# Antibody Fv mutations against Porphyromonas TonB

The target is the energy transducer TonB from Porphyromonas.

Target sequence: MKKALFLGLGLCLLALPGLSPDAQGQQPSSHLQQEDQKIYEVVDTEPGFPGGMSAMMKYLAENIRYPEAAVKAGKQGRVMVSFVVEADGSISHAKVARGISADLNKEALRVVRAMPKWEPGRHQGKVVRTRYVLPVVYRLK

Starting Fv, with heavy chain (HC) and light chain (LC) each numbered sequentially: VH: EVQLQESGPSLVKPSQTLSLTCSVTGVDITNPTLNWIRKFPGNKFEYMGYIFTKKVIFYNPSLKSRISFTRDTSKNQFYLKLNSVTTEDTATYYCAIERGFIWGAGTTVTVSS VL: DVVMTQSPVSLPVSLGDQASISCRSSQSLTSVFGSNYLHWFLQKPGQSPKLLIYKASNRLSGVPDRFSGSGSGTDFTFKISRVEAEDLGVYFCFQDLQEPKTFGGGTKLEIK

Predicted structure:
């Protein structure tokens, strides 16, 4: 029984229109770090939850909270959460790229923001900032 | 080229602690998940767990509190301790990275009186 | 734990034969997005395990095209279209959808 199961494949699938210039527009005025500020959409080695898919499935099963109002209203489906895995593995710029409802969207953001650091992406031998899209699945019995 | 090499004792007495070192070249161990796996006589593998950071660790429940993992990123090494060994712990021990897809050569440890 | 059952345990072949290995899991290894978290390794005598096939059907770069994998859910198959001497060893299926990660019992590919 796989209720509220959340599954992220490393879909650095990058067609989501939710890539936000304002996340980059908040950068300090320093020009010394412009190359380090690039967010990669496609990389040689995708970022990953520490321990892999099995570890991420366990995290989601243990940490998701299905909002009671959403259960009573019969709301289900996929919340698409876009975020950046930073070069140090921290998660930043988490936002809902495609939502279901305010309560499901809020919970999907919470569970993503609560994740441990990830294994960062690599491109051409370098650790890089990488966009990741995680489908957060809410399914009723 | 990424390479992993296990090192440690080949013989350990029952009730002692088994300590193994994995030395890694070709990649900085701060980036990938660092895994331990063992193979018993009879071709049976057991995934022992992984360490990523001091706070991000998984131990197979079958090993209870007997096992611990640590790492030293300045030496590019990570470590296994297995307490209170018995003859059932006789196995070939492997370290692995990249979520268990790249393995070392393995080191055989015999537990006997 | 997810139990992984391989068959056969031993597979004697002649060079040039087709080989087929089955792996069955006690739980589905298909994620909600359709990917199968079942992988195939070969361990030759005195060597470390080497990944051949990942996510049921994807050949790792450098693996000859005579190796293939298929299946989904709980039933998976690994095939060698024409066995060569370098293919001899023990083949393992491995799942990483559920903790703890688990292995099949192995299939020894050997010459008749």
């Amino acid at each position: 029984m796989k209720k509220a199961l959340f599954l992220g494949l490393g879909l650095c699938l990058l067609a989501l229109p939710g890539l936000s210039p304002d996340a980059q527009g908040q950068q300090p005025s320093s020009h010394l770090q412009q190359e380090d500020q690039k967010i990669y959409e496609v990389v040689d080695t995708e970022p990953g939850f520490p321990g892999g898919m099995s570890a991420m499935m366990k995290y989601l099963a243990e940490n998701i909270r299905y909002p009671e109002a959403a259960v009573k209203a019969g709301k289900q489906g996929r919340v698409m959460v876009s975020f950046v895995v930073e070069a140090d593995g921290s998660i930043s710029h988490a936002k809902v790229a495609r939502g279901i409802s305010a309560d499901l969207n809020k919970e999907a953001l919470r569970v993503v923001r609560a994740m441990p650091k990830w294994e960062p992406g690599r491109h051409q031998g370098k650790v890089v900032r990488t966009r990741y899209v995680l489908p957060v699945v809410y399914r009723l019995k | 080229e990424v390479q992993l090499q296990e090192s440690g004792p080949s013989l350990v007495k029952p009730s002692q602690t088994l300590s193994l070192t994995c030395s890694v070249t070709g990649v900085d161990i701060t980036n990938p998940t660092l895994n331990w796996i063992r193979k018993f006589p009879g071709n049976k593998f057991e995934y022992m767990g992984y360490i990523f950071t001091k706070k991000v660790i998984f131990y197979n429940p079958s090993l209870k509190s007997r096992i611990s993992f640590t790492r030293d990123t300045s030496k590019n090494q990570f470590y296994l301790k297995l307490n209170s060994v018995t003859t059932e712990d006789t196995a070939t021990y492997y370290c692995a990275i990249e979520r268990g897809f790249i393995w070392g050569a393995g080191t055989t440890v015999t537990v006997s009186s | 734990d997810v139990v992984m059952t391989q068959s056969p345990v031993s597979l004697p072949v002649s060079l040039g034969d087709q080989a087929s290995i089955s792996c069955r899991s006690s739980q589905s290894l298909t994620s909600v997005f359709g990917s199968n978290y079942l992988h195939w390794f070969l361990q030759k005598p005195g060597q470390s395990p080497k990944l051949l096939i990942y996510k049921a059907s994807n050949r790792l770069s450098g693996v000859p095209d005579r190796f293939s994998g298929s299946g989904s859910g709980t039933d998976f198959t690994f095939k060698i279209s024409r066995v060569e001497a370098e293919d001899l060893g023990v083949y393992f299926c491995f799942q990483d959808l559920q903790e703890p990660k688990t292995f099949g019992g192995g299939t020894k590919l050997e010459i008749k």

All structures and outcomes here are computed predictions, and none has been tested by experiment.

## LC K101->T

LC K101, in CDR-L3, hydrogen-bonds to TonB S54 and to the backbone of TonB G51. With LC K101->T, the modelled complex seems far more loosely bound than the starting design, which remains the running best. The mutant has no reliable pose. Threonine can also donate a hydrogen bond, but it is probably too short to reach the lysine's partners.

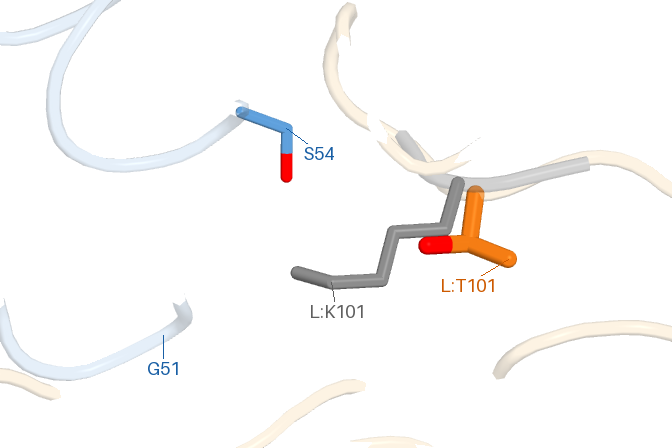
LC K101->T near TonB G51 and S54, with the old side chain in gray, the new one in orange and target residues in blue. The close-ups each come from a single predicted structure, whose polar contacts are dashed; the text follows the consensus of the predictions, so the two can differ.

## LC D96->I

LC D96, also in CDR-L3, makes a backbone-to-backbone hydrogen bond with S54 in the TonB helix. The model says LC D96->I weakens the interface, and the mutation is dropped. Its placement on the target is uncertain. Isoleucine keeps the backbone groups, so the cost may come from putting a branched, nonpolar side chain in a polar spot.

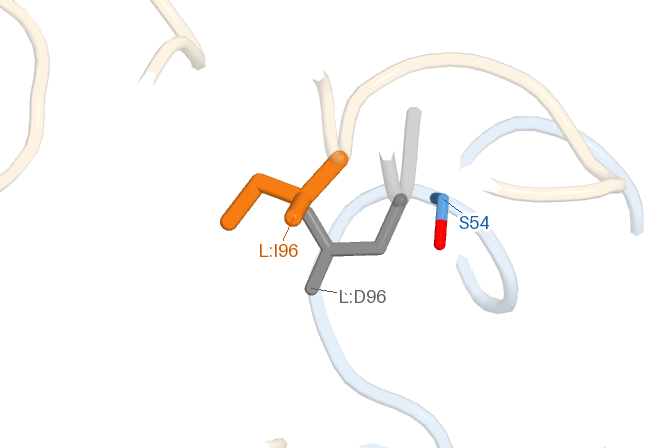
LC D96->I beside TonB S54.

## HC Y50->H

HC Y50, in CDR-H2, lies against TonB P50, G51 and A55 and hydrogen-bonds to the backbone of that proline. Our model suggests that HC Y50->H severely hinders recognition of the target, so tyrosine stays. No dependable binding geometry emerges. The smaller, more polar histidine ring probably covers this patch less well.

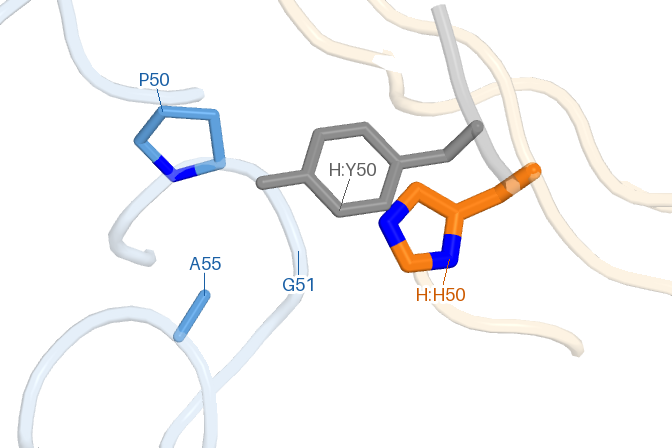
HC Y50->H with TonB P50, G51 and A55.

## HC T33->Y and LC F33->L

HC T33, in CDR-H1, rests against TonB E119 and hydrogen-bonds to it through both backbone and side chain. LC F33, in CDR-L1, contacts TonB P135. Introduced together, HC T33->Y and LC F33->L are a major setback for predicted binding, and neither is kept. The model cannot settle on a pose. Tyrosine could crowd the threonine's site, and leucine gives up an aromatic face against proline, but the two effects cannot be separated.

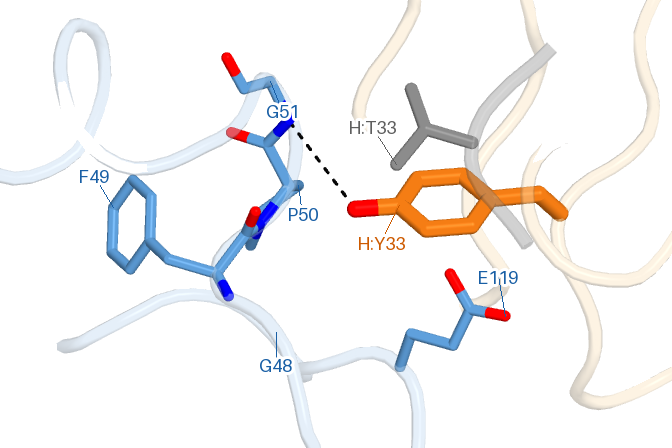
HC T33->Y with the TonB stretch from G48 to G51 and with E119.

## HC Y50->M

This mutant returns to the CDR-H2 tyrosine that covers TonB P50, G51 and A55. For the binder carrying HC Y50->M, the computed association is disfavored relative to the running best, though less severely than with histidine. The pose is again unresolved, and the mutation is discarded. Methionine may preserve some nonpolar contact, but neither replacement offers tyrosine's broad ring and distant hydroxyl.

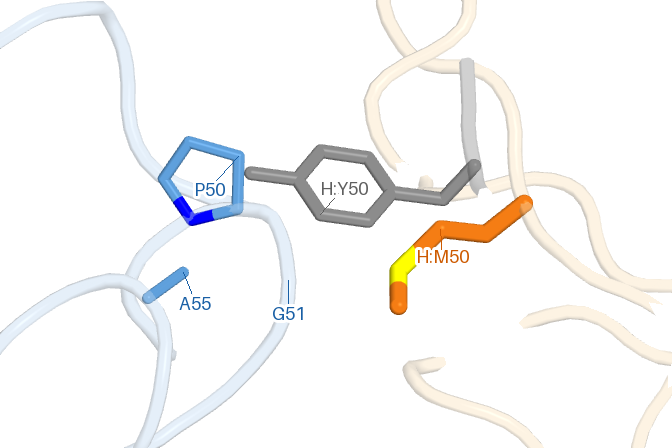
HC Y50->M with TonB P50, G51 and A55.

## LC D96->G

LC D96, whose backbone pairs with that of TonB S54, now loses its side chain altogether. Predicted binding under LC D96->G is badly impaired, so aspartate stays. There is no trustworthy pose to inspect. Since both glycine and isoleucine fall short, the aspartate side chain probably matters, perhaps by organizing CDR-L3, which glycine could loosen further.

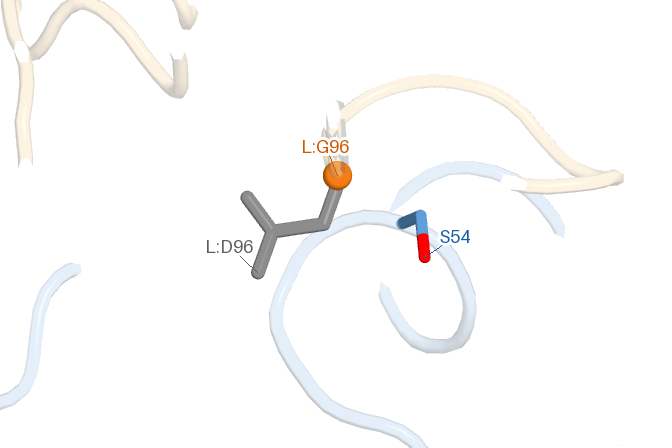
LC D96->G beside TonB S54.

## LC V32->G

LC V32, in CDR-L1, hydrogen-bonds through its backbone to R78 on a TonB strand. With LC V32->G, the modelled complex seems more tightly bound, and this mutant becomes the running best. The R78 bond survives, while LC D96 gains hydrogen bonds to the backbone and side chain of TonB S54. Removing the branched valine may let the light chain settle more closely against the helix.

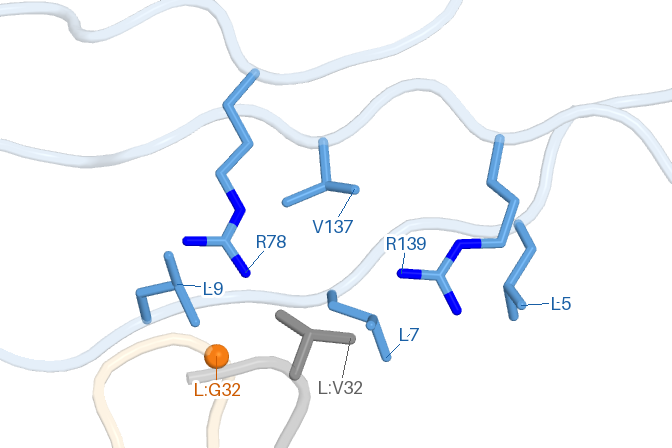
LC V32->G among TonB L5, L7, L9, R78, V137 and R139.

## LC Y37->F

LC Y37, in CDR-L1, sits against M53 of the TonB helix. The model says LC Y37->F greatly weakens the interface, and the running best is unchanged. The mutant cannot be placed with confidence. Only a hydroxyl is removed, and the contact with M53 does not explain so large a loss. The hydroxyl may help support the binder's own loops.

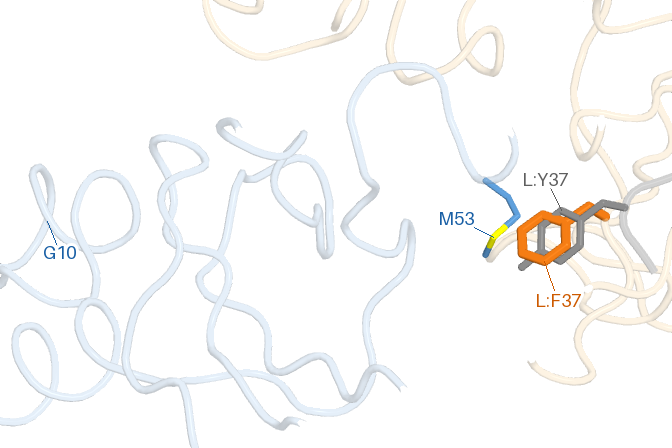
LC Y37->F near TonB G10 and M53.

## LC F33->Y

LC F33, which leans on TonB P135, receives a hydroxyl. Our model suggests that LC F33->Y hinders recognition of the target, so phenylalanine is retained. The tyrosine keeps P135 and adds TonB M80, and LC K55 forms a salt bridge with TonB E46. HC F52, however, loses touch with TonB E119. These changes do not clearly explain the result, though a hydroxyl may be poorly suited to such nonpolar neighbors.

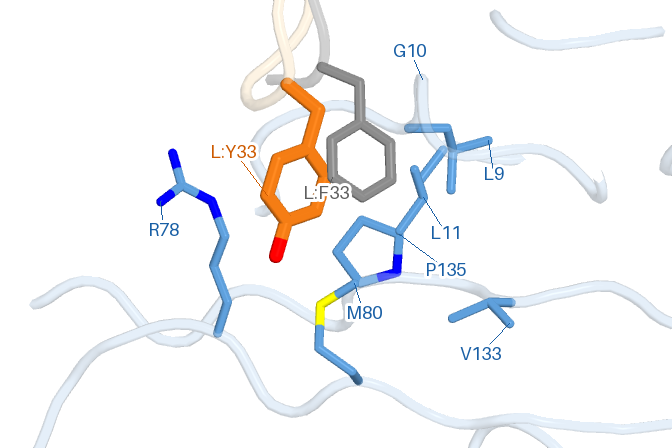
LC F33->Y with nearby TonB residues including L9, R78, M80 and P135.

## LC E99->L

In the running best, LC E99 of CDR-L3 lies against TonB S54 and A55. Introduced into this binder, LC E99->L is an improvement for predicted binding and joins LC G32 in the running best. The pose shifts, and leucine contacts S54, A55 and K58. A nonpolar side chain probably suits the alanine and the hydrocarbon stem of the lysine better than a carboxylate that is costly to bury.

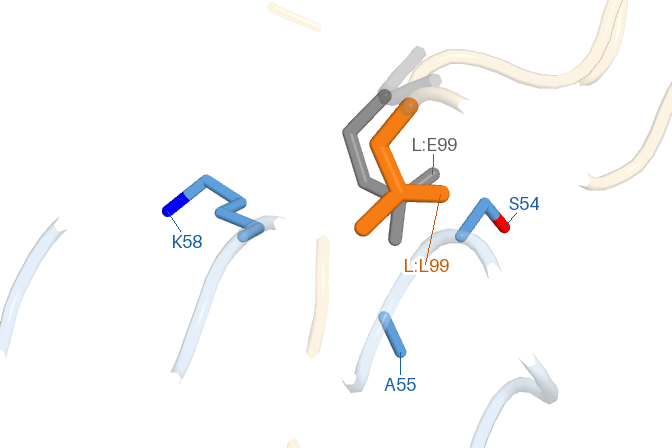
LC E99->L against TonB S54, A55 and K58.

## HC E98->Q

HC E98, in CDR-H3, forms a salt bridge with TonB R122. For the binder carrying HC E98->Q, the computed association is strongly disfavored relative to the running best, and glutamate stays. No convincing pose is found. Glutamine has nearly the same shape but no charge, which points to the ion pair as the important feature.

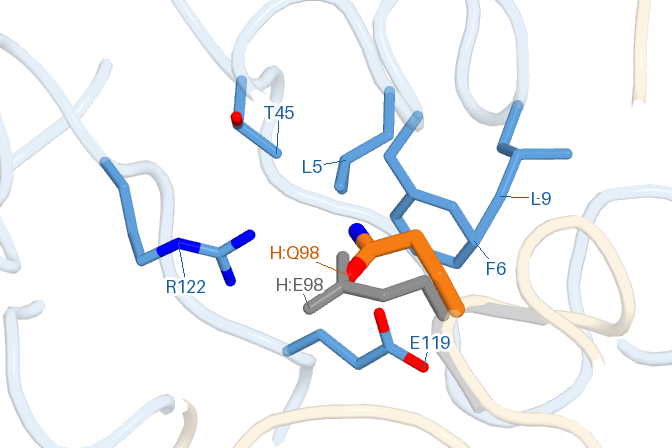
HC E98->Q with nearby TonB residues including T45, E119 and R122.

## HC I97->F

HC I97, at the base of CDR-H3, has no consistent contact with TonB. Predicted binding under HC I97->F is sharply impaired, and the mutation is set aside. The binding mode becomes uncertain, with no lost contact to account for it. A bulky ring may disturb the base of the loop and displace its neighbor HC E98.

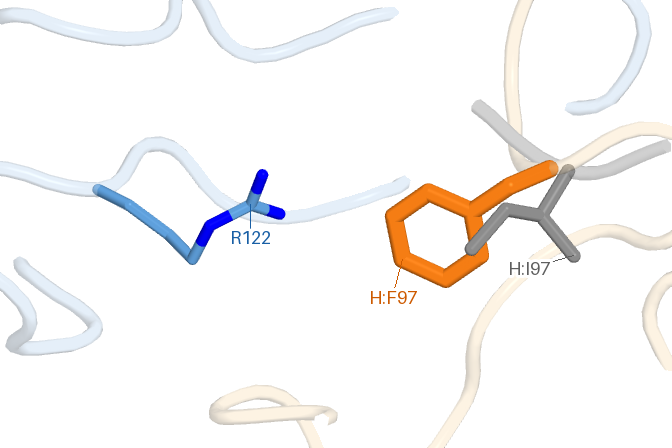
HC I97->F in the vicinity of TonB R122.

## LC G32->F

LC G32 touches the target only through its backbone hydrogen bond to R78. With LC G32->F, the modelled complex seems about as tightly bound as the running best, which keeps its glycine. The pose shifts and the R78 bond holds, while the ring reaches TonB M57 and L60 on the helix and L134, P135 and V137 on a strand. LC F33 also picks up TonB Y132, but LC K101 loses its hydrogen bond to TonB S54. That loss may offset the new hydrophobic contact.

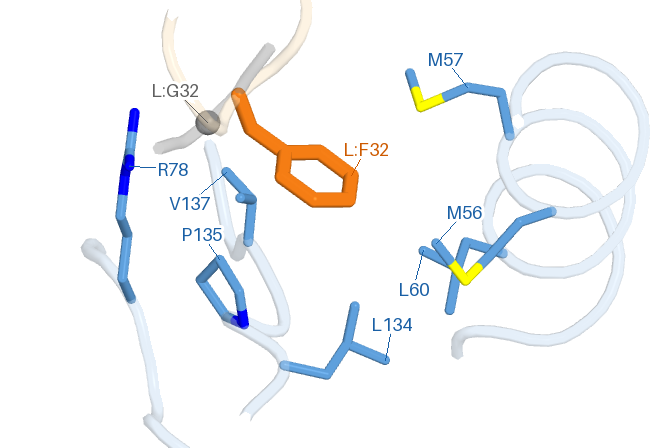
LC G32->F among TonB M56, M57, L60, R78, L134, P135 and V137.

## HC P32->K and HC F101->E

HC P32, in CDR-H1, only grazes TonB E119, and HC F101, in CDR-H3, contacts TonB F6. The model says HC P32->K and HC F101->E together strengthen the interface, and both enter the running best.

The contacts do not explain the gain. The new lysine sits near the like charge of TonB R122, and the glutamate has no lasting partner on the target. HC R99 also loses contact with TonB G52, and LC K101 no longer hydrogen-bonds to TonB S54. A change in loop shape is possible, but neither mutation can be credited alone.

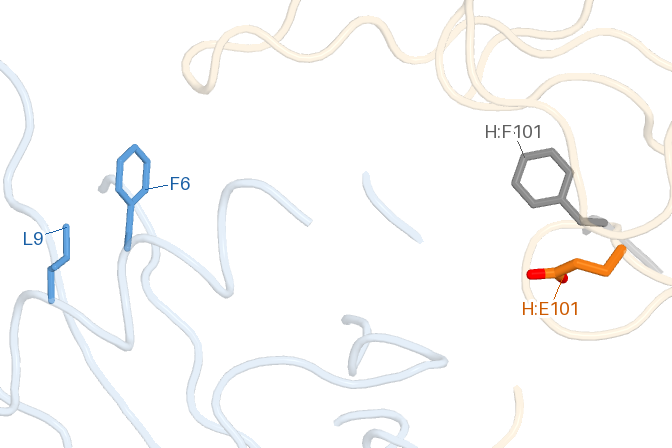
HC F101->E near TonB F6 and L9.

## LC G32->F with HC K32 and E101 in place

LC G32, still bonded to TonB R78 through its backbone, is mutated again in the updated design. Our model suggests that LC G32->F enhances recognition here, and the mutant becomes the running best.

The pose shifts, and the ring again meets TonB M57, L60, L134, P135 and V137 while the R78 bond persists. The bond from LC K101 to TonB S54 is already absent, so the ring may now add hydrophobic contact without that cost. Glycine's earlier advantage over valine evidently does not mean that this position must be small.

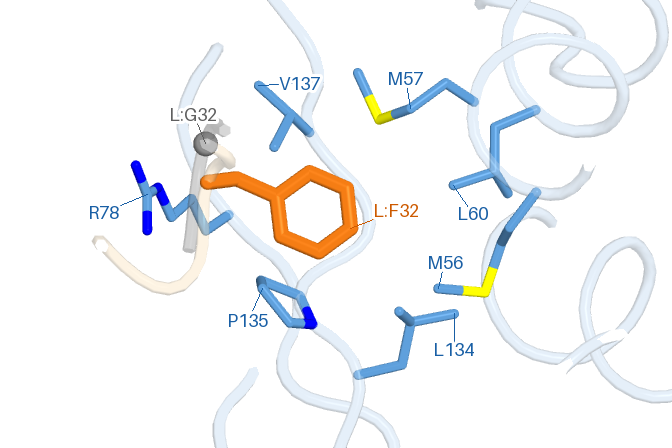
LC G32->F with TonB M56, M57, L60, R78, L134, P135 and V137.

## HC N31->H and LC L99->V

HC N31, in CDR-H1, touches TonB P120, while LC L99 spans TonB S54, A55 and K58. Introduced together, HC N31->H and LC L99->V are a setback for predicted binding, and neither is carried forward.

Histidine keeps P120 and adds TonB D88, whereas valine no longer reaches A55. Elsewhere, HC Y50 regains its hydrogen bond to the TonB P50 backbone, HC F52 contacts TonB W118, and LC K101 bonds to TonB S54 again. LC F32, though, loses TonB P135. The lost nonpolar contacts may outweigh the gains, but neither mutation is isolated.

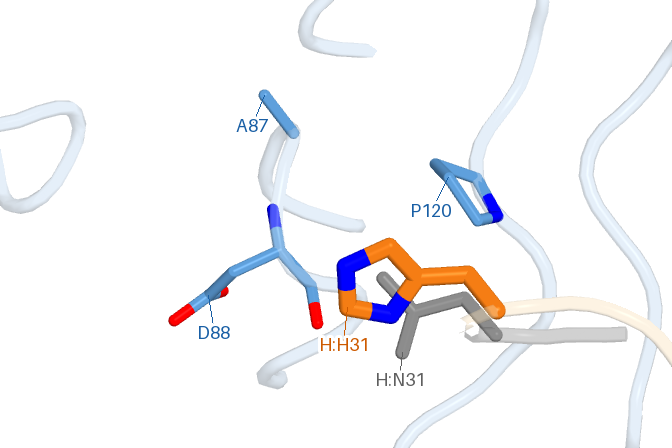
HC N31->H near TonB A87, D88 and P120.

## The resulting design

The best design overall carries HC P32->K, HC F101->E, LC V32->F (by way of glycine) and LC E99->L. It is predicted to bind far better than the starting Fv, with a confidently modelled interface.

Final sequence: VH: EVQLQESGPSLVKPSQTLSLTCSVTGVDITNKTLNWIRKFPGNKFEYMGYIFTKKVIFYNPSLKSRISFTRDTSKNQFYLKLNSVTTEDTATYYCAIERGEIWGAGTTVTVSS VL: DVVMTQSPVSLPVSLGDQASISCRSSQSLTSFFGSNYLHWFLQKPGQSPKLLIYKASNRLSGVPDRFSGSGSGTDFTFKISRVEAEDLGVYFCFQDLQLPKTFGGGTKLEIK

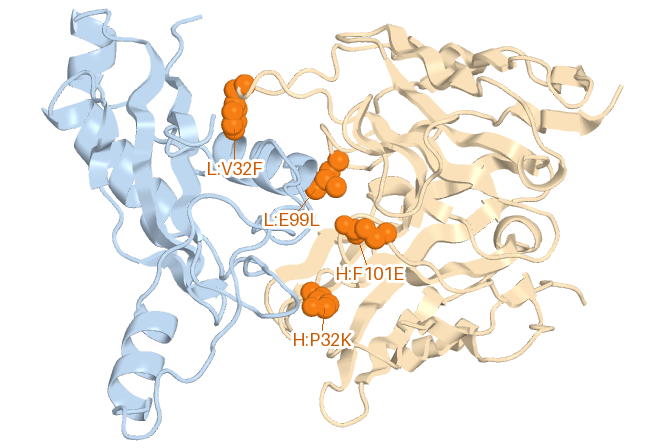
The whole final complex, with TonB in pale blue, the Fv in pale orange and side chains that differ from the start as orange spheres.

## What TonB wants from a binder

Around the start of the TonB helix, from P50 to K58, the predictions favor tyrosine at HC 50 and LC 37, aspartate at LC 96 and a long lysine at LC 101. They prefer leucine to glutamate at LC 99. For the hydrophobic patch between helix and strand, they favor phenylalanine at LC 32, with its backbone bonded to TonB R78, although this gain appears only alongside HC K32 and E101. Next door at LC 33, phenylalanine is preferred to tyrosine.

At the TonB loop bearing E119 and R122, the predictions favor a negative charge at HC 98. HC T33 supplies hydrogen bonds there, and HC F52 bridges this loop and TonB P50, though neither is tested alone.

The changes to avoid, on these predictions, are shortening LC K101, replacing LC D96 or HC Y50, removing the LC Y37 hydroxyl, neutralizing HC E98 and putting a ring at HC 97. Extra contacts alone do not guarantee better predicted binding, and a mutation that is neutral in one background can be worth retesting in another.